# Nanobody mutations at the interface with Cmr5

The target is the type III-B CRISPR module-associated protein Cmr5 from Bacteroidaceae.

Target sequence: MKIKNEYIQKAVEALTQSAIVVNEGYNSVFKGYISGLGASIIQAGLLPSVILYENSPSSRDDKGKVIDAIVYMLVHQFQYTGLKDTSLSNYIISEHLNGNEYKLLLDINEALVAIKLALRMFNSQED

Starting nanobody: QVQLVESGGGLVQPGRSLRLSCAASGYTFSAIKIAWYRQAPGKQRELVASIWSDGDTNYADSVKGRFTISRDNGKNTVYLQMNSLKPEDTAVYYCNVNGRNYWGQGTQVTVSS

This is the structural model for those sequences.
Amino acid sequence: MKIKNEYIQKAVEALTQSAIVVNEGYNSVFKGYISGLGASIIQAGLLPSVILYENSPSSRDDKGKVIDAIVYMLVHQFQYTGLKDTSLSNYIISEHLNGNEYKLLLDINEALVAIKLALRMFNSQED
Amino acid sequence: QVQLVESGGGLVQPGRSLRLSCAASGYTFSAIKIAWYRQAPGKQRELVASIWSDGDTNYADSVKGRFTISRDNGKNTVYLQMNSLKPEDTAVYYCNVNGRNYWGQGTQVTVSS
């Protein structure tokens, strides 16, 4: 409960800083993108899932914005300041080589849950 | 849809200054990290400078003390002030948002006598 409140507040910031939320609203496709990333991590693994989302074509409502929000959470809530100098995919590779990928995976999952919950505070807009 | 527009490049003599600008168009109006990269002919693209949403900055050793990255409050614009330019700074300069793999056309900087 205490963790959820802090993470939800930071996730609200992440949603606006990533431009998922604009003017108190968001495109409803982001619900699917967030859930889809969570499922992909379970099915295909962390690094492949991040690579696919990170490299999606840039657009108004692209999947890469979910990665942007996660990175914001990792830096500002979970104190992964090393992410400031690299991409999330490269950071995952580095943490794997250093034996720290499991903690990063847990923190990414916590960020995803917080982002999903925070999104419910805003107006969903259809395509 | 999302486009990065770099400007401010040119041909200058060694020791002179240039100020590059990067504007993001489209729907990424708030950027968590913006960075300048450069690519000289025949070389890999390299990080020059970065700035985070909290104002924290990082610079390549080759440009420390000469280049300054800054961002405009309330606008989606980032600047690179380049002082004491050297021929080794000759490159196409690109801005990048959030470390993601999408790039504009860049702006050419040529430092030559």

All structures and binding effects described here are computed predictions, not experimental findings.

## CDR1 and the charged contacts of CDR2 and CDR3

The starting nanobody, numbered sequentially, is the baseline for p.Thr28Ser/p.Asp56Pro. Its Thr28 (CDR1) has no steady partner, while Asp56 (CDR2) forms a salt bridge with target Lys84. Relative to the baseline, the mutant greatly weakens the predicted association. No reliable binding geometry emerges. Proline removes a charge and restricts the backbone, but its effect cannot be separated from that of Ser28.

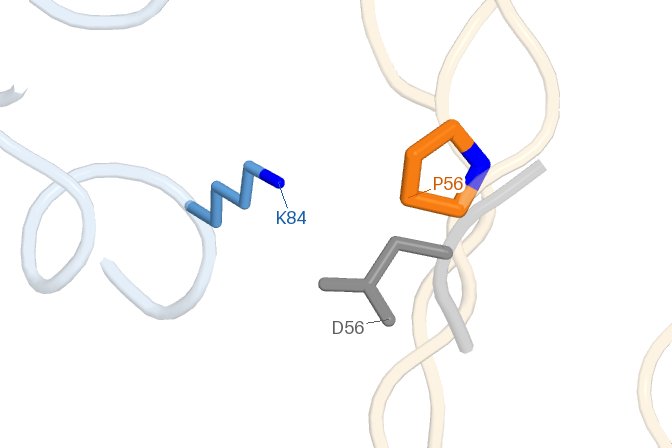
Mutation p.Asp56Pro beside target Lys84, with the old side chain in gray, the new one in orange and the target residue in blue. The close-ups each come from a single predicted structure, whose polar contacts are dashed; the text counts only contacts that most of the models share.

Mutant p.Tyr27Val/p.Ile32Val shortens two CDR1 side chains. Tyr27 rests against target Arg60, and Ile32 against target Gln17, Asp68 and Tyr72. The predicted binding verdict is strongly unfavorable. The nanobody cannot be placed with confidence, perhaps because the valines cover too little surface.

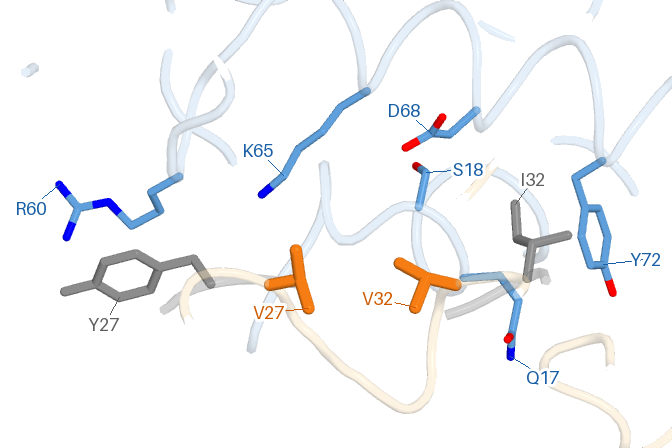
Mutations p.Tyr27Val/p.Ile32Val with target Gln17, Arg60, Asp68 and Tyr72.

In p.Phe29His/p.Tyr102Leu, the outgoing Phe29 (CDR1) has no consistent contact, and Tyr102 (CDR3) touches target Ser58. Binding is expected to be weaker than the baseline's. His29 reaches target Ala19, but Leu102 only grazes target Ser58, and nanobody Ser30 leaves target Gln17. These losses may outweigh the new contact.

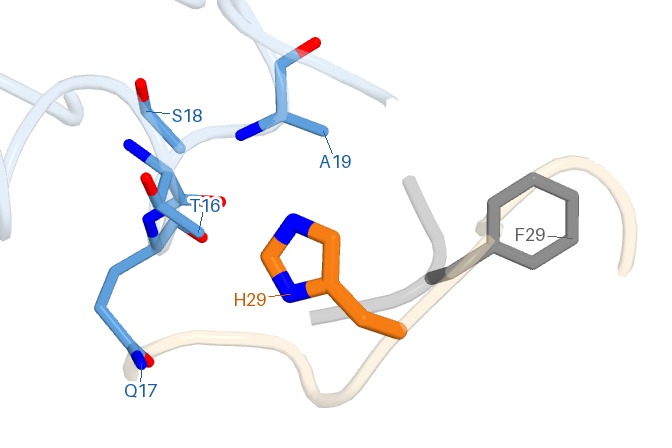
Mutation p.Phe29His with target Thr16, Gln17, Ser18 and Ala19.

Mutant p.Asp56Gln/p.Arg100Leu removes two charges. Asp56 pairs with target Lys84, while Arg100 (CDR3) pairs with target Asp62 and Asp68 and hydrogen-bonds to the target Gly64 backbone. The computed result is a large loss in affinity. The binding geometry is unresolved, and either mutation could be responsible.

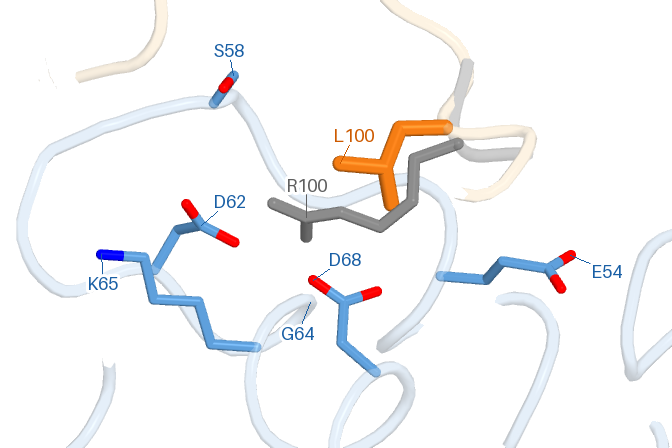
Mutation p.Arg100Leu overlaid on the baseline pose, with target Asp62, Gly64 and Asp68.

## The target helices and the Lys84–Thr86 segment

Mutant p.Trp52Phe/p.Asn98Lys replaces Trp52 (CDR2), which lies against target Val75 and Lys84, and Asn98 (CDR3), which hydrogen-bonds to target Asp68. The prediction points to a gain in affinity, and the mutant becomes the baseline. Phe52 adds contacts with target Val71 and His76, while Lys98 bonds to the target Asp85 backbone. Nanobody Gly26 and Thr28 also engage, although some packing is lost elsewhere. The smaller ring may seat better, and lysine's length may help, but neither is tested alone.

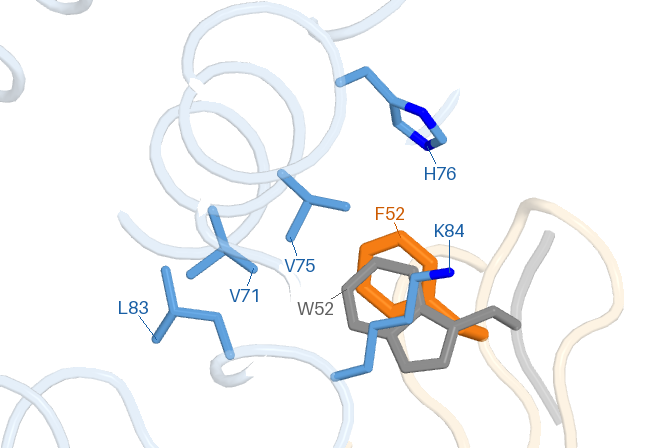
Mutation p.Trp52Phe with target Val71, Val75, His76 and Lys84.

Mutant p.Thr28Pro/p.Ile32Val alters CDR1. Thr28 now touches target Ala19 and Val22 and bonds through its backbone to target Lys65; Ile32 meets target Gln17, Ser18, Asp68 and Tyr72. Relative to the baseline, the modelled association is much weaker. No dependable complex results. Proline could distort the loop, and valine could leave a gap.

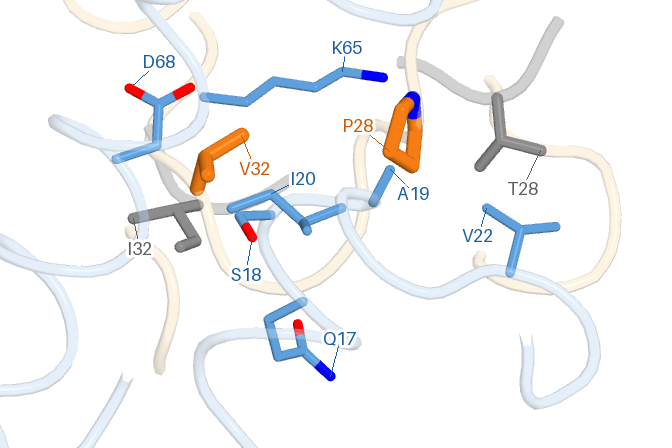
Mutations p.Thr28Pro/p.Ile32Val overlaid on the baseline pose, with target Gln17, Ala19, Val22, Lys65 and Asp68.

In p.Lys33Arg/p.Val97His, the original Lys33 (CDR1) bonds to the backbone of target Leu83 and Thr86 and touches target Lys84, while Val97 (CDR3) only brushes target Asp68. The predicted verdict is favorable, and both mutations are carried forward. Arg33 keeps the bond to target Thr86 and reaches target Val71. His97 and nanobody Tyr27 gain hydrogen bonds to target Ser58, which plausibly help anchor that target loop.

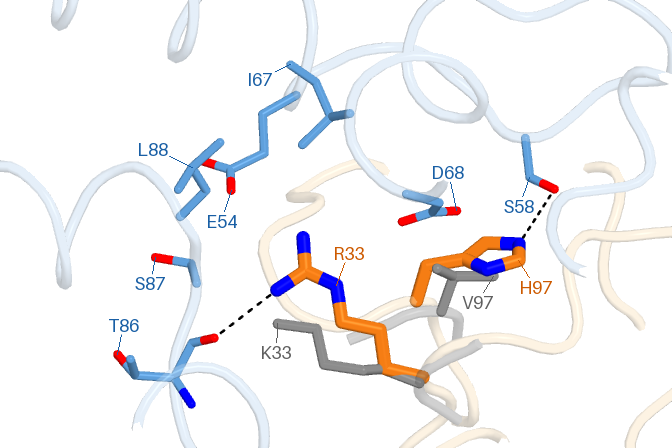
Mutations p.Lys33Arg/p.Val97His with target Glu54, Ser58, Asp68 and Thr86.

Mutant p.Phe52Leu/p.Lys98Asn replaces the ring lying against target Val71, Val75, His76 and Lys84, along with the lysine contacting target Asp85 and Thr86. Binding is expected to be far weaker than the baseline's. Placement becomes uncertain. Leucine lacks a flat aromatic face and asparagine lacks lysine's reach, so either may contribute.

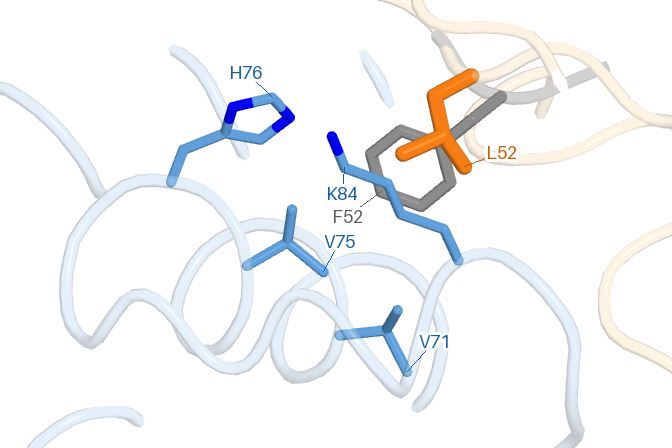
Mutation p.Phe52Leu with target Val71, Val75, His76 and Lys84.

Mutant p.Ala31Asn/p.Phe52His changes the same ring together with Ala31 (CDR1), whose backbone bonds to that of target Gln17. The computed result is a large drop in affinity. No trustworthy contacts can be assigned. Histidine may be too small and polar for the target's valines, although Asn31 could also disturb CDR1.

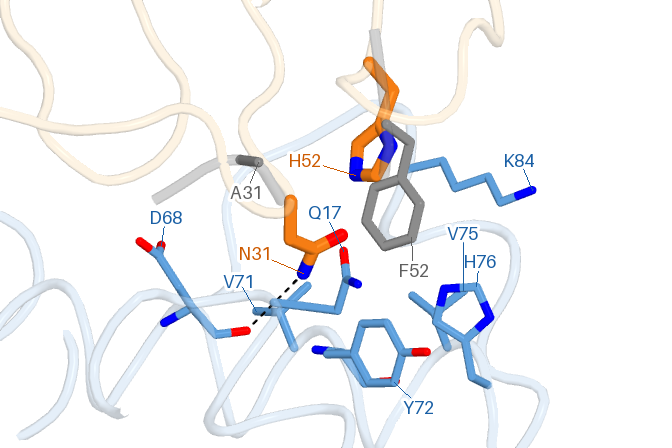
Mutations p.Ala31Asn/p.Phe52His with target Gln17, Val71, Val75 and His76.

## CDR1 and CDR3 along target Glu54–Asp68

In p.Gly26Thr/p.Arg100Asn, the original Gly26 (CDR1) bonds through its backbone to target Arg60, and Arg100 engages target Asp62, Gly64 and Asp68. The prediction points to no real difference, and the baseline is retained. Thr26 has no steady partner, Asn100 bonds to the target Ser56 backbone, and nanobody Lys98 gains contacts with target Lys84 and Ser87. These additions may offset the lost salt bridges.

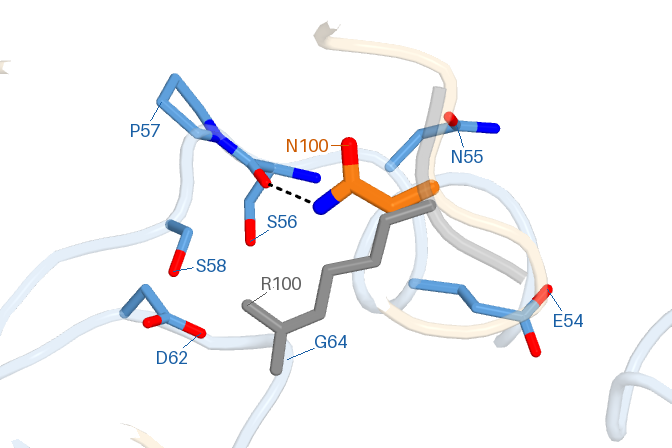
Mutation p.Arg100Asn with target Ser56, Asp62 and Gly64.

Mutant p.Ser30Trp/p.Arg100Asn repeats that arginine replacement and enlarges Ser30 (CDR1), which touches target Ser18 and hydrogen-bonds to target Asp68. Relative to the baseline, the pair sharply weakens the predicted association. The complex is poorly defined. Because Asn100 is tolerated alongside Thr26, crowding by Trp30 is the likelier cause.

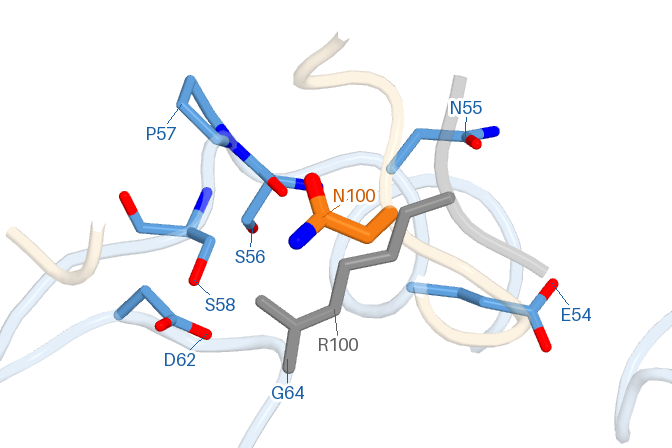
Mutation p.Arg100Asn overlaid on the baseline pose, with target Ser56, Asp62 and Gly64.

Mutant p.Gly99Asp/p.Tyr102Asn lies within CDR3. Gly99 skims target Glu54, Asn55 and Ser87, while Tyr102 now covers target Asn55, Ser56 and Pro57. The predicted verdict is strongly unfavorable. No reliable orientation is found. Asp99 might repel target Glu54, and Asn102 offers less packing surface than a ring.

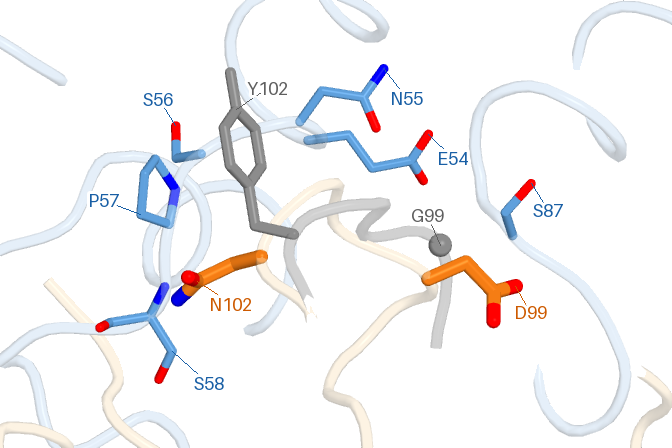
Mutations p.Gly99Asp/p.Tyr102Asn overlaid on the baseline pose, with target Glu54, Asn55, Pro57 and Ser87.

## The CDR2 face and nanobody positions 32 and 102

Mutant p.Phe52Tyr/p.Asn58Arg alters CDR2, where Phe52 contacts target Val71, Val75, His76 and Lys84, and Asn58 hydrogen-bonds to target Asp85. Binding is expected to be stronger than the baseline's, and this mutant takes its place. Tyr52 gives up target Val71 but hydrogen-bonds to target His76, and Arg58 forms a salt bridge with target Asp85. Nanobody Leu4 and Tyr27 also settle against target Ser58. Adding polar pairings while keeping an aromatic ring probably underlies the joint gain.

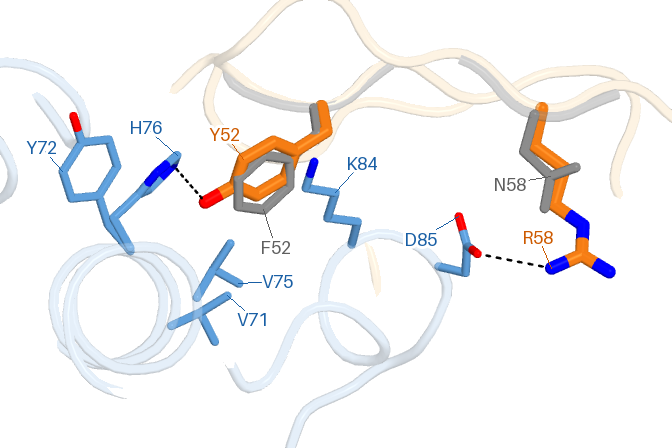
Mutations p.Phe52Tyr/p.Asn58Arg with target Val75, His76, Lys84 and Asp85.

Mutant p.Tyr52Trp/p.Tyr102Gln replaces two tyrosines, the first at target Val75, His76 and Lys84, the second along target Asn55–Pro57. The computed result is a loss in affinity. Trp52 still bonds to target His76, and Gln102 bonds to the target Asn55 backbone. Other contacts appear, but nanobody Leu4 and Tyr27 lose contacts with target Ser58. Loosening there may matter, although the contacts do not clearly explain the result.

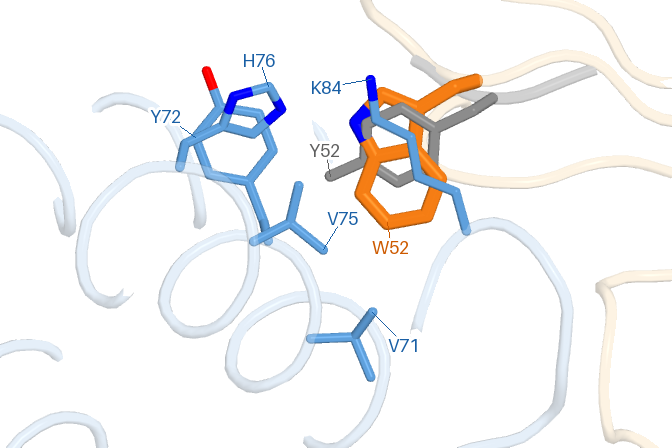
Mutation p.Tyr52Trp with target Val71, Val75, His76 and Lys84.

In p.Ile32Arg/p.Tyr102Ile, the original Ile32 sits among target Gln17, Ser18, Asp68 and Tyr72, and Tyr102 lines target Asn55–Pro57. The prediction points to a large loss in affinity. The binding mode is uncertain. Arginine may be too long for this site despite the nearby acid, and Ile102 may substitute poorly for the ring.

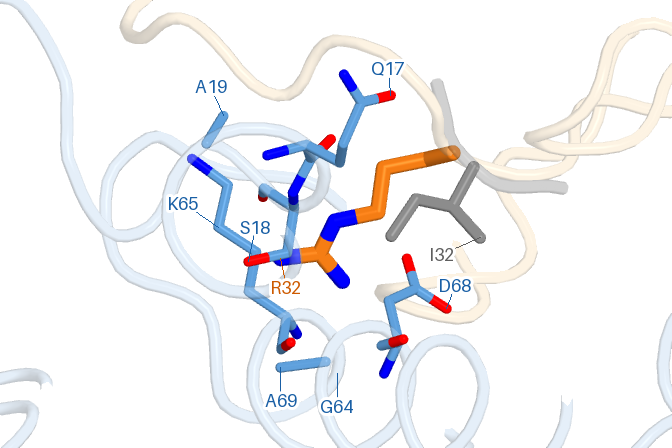
Mutation p.Ile32Arg overlaid on the baseline pose, with target Gln17, Ser18, Lys65 and Asp68.

Mutant p.Ile32Gly/p.Tyr102Asp replaces the same two packing side chains. Relative to the baseline, the modelled association is far weaker. Gly32 makes no lasting contact, Asp102 shifts to target Ser58, and nanobody Leu4 and Tyr27 lose interactions with that serine. New contacts from nanobody Ala31 and Arg33 apparently cannot make up for the missing nonpolar surface.

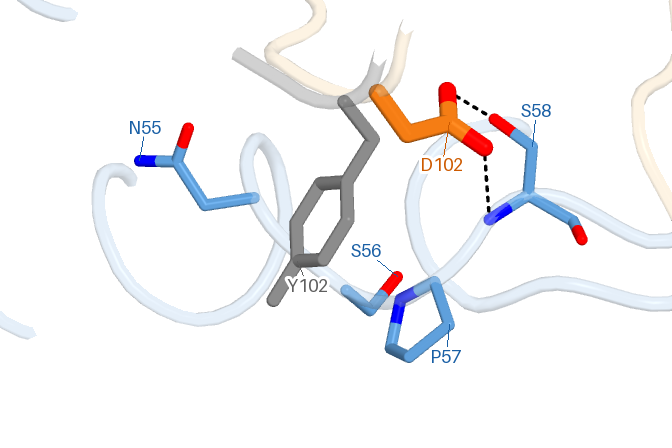
Mutation p.Tyr102Asp with target Asn55, Ser56, Pro57 and Ser58.

## The whole interface

The best design is p.Lys33Arg/p.Trp52Tyr/p.Asn58Arg/p.Val97His/p.Asn98Lys. It is predicted to bind far better than the starting nanobody, with a confidently modelled interface.

Final nanobody: QVQLVESGGGLVQPGRSLRLSCAASGYTFSAIRIAWYRQAPGKQRELVASIYSDGDTRYADSVKGRFTISRDNGKNTVYLQMNSLKPEDTAVYYCNHKGRNYWGQGTQVTVSS

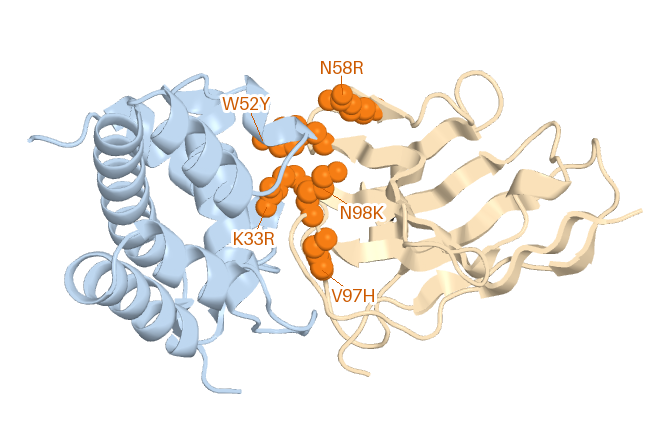
The final complex, with the target in pale blue, the nanobody in pale orange and side chains that differ from the start as orange spheres.

Because every mutant carries two mutations, preferences at single positions remain inferences. In CDR2, the predictions favor tyrosine or phenylalanine at 52, against target Val75 and His76. Complementary charges flank this ring: nanobody Asp54 and Asp56 face target Lys84, and Arg58 faces target Asp85.

In CDR1, they favor Tyr27 along target Ser58–Arg60, a small polar residue at 30, isoleucine at 32 beside target Tyr72, and Arg33, which in the final complex reaches target Asp68, Val71 and Thr86. In CDR3, they favor a hydrogen-bonding His97 at target Ser58, a long Lys98 at target Thr86, and an aromatic Tyr102 over target Asn55–Pro57. Nanobody Arg100 pairs with target acids, though asparagine is tolerated in one combination.

The predictions disfavor combinations that put proline at nanobody position 28 or 56, bulk at 30, leucine or histidine at 52, or an acid at 99. Every mutant that replaces nanobody Ile32, Asp56 or Tyr102 is predicted to bind more weakly.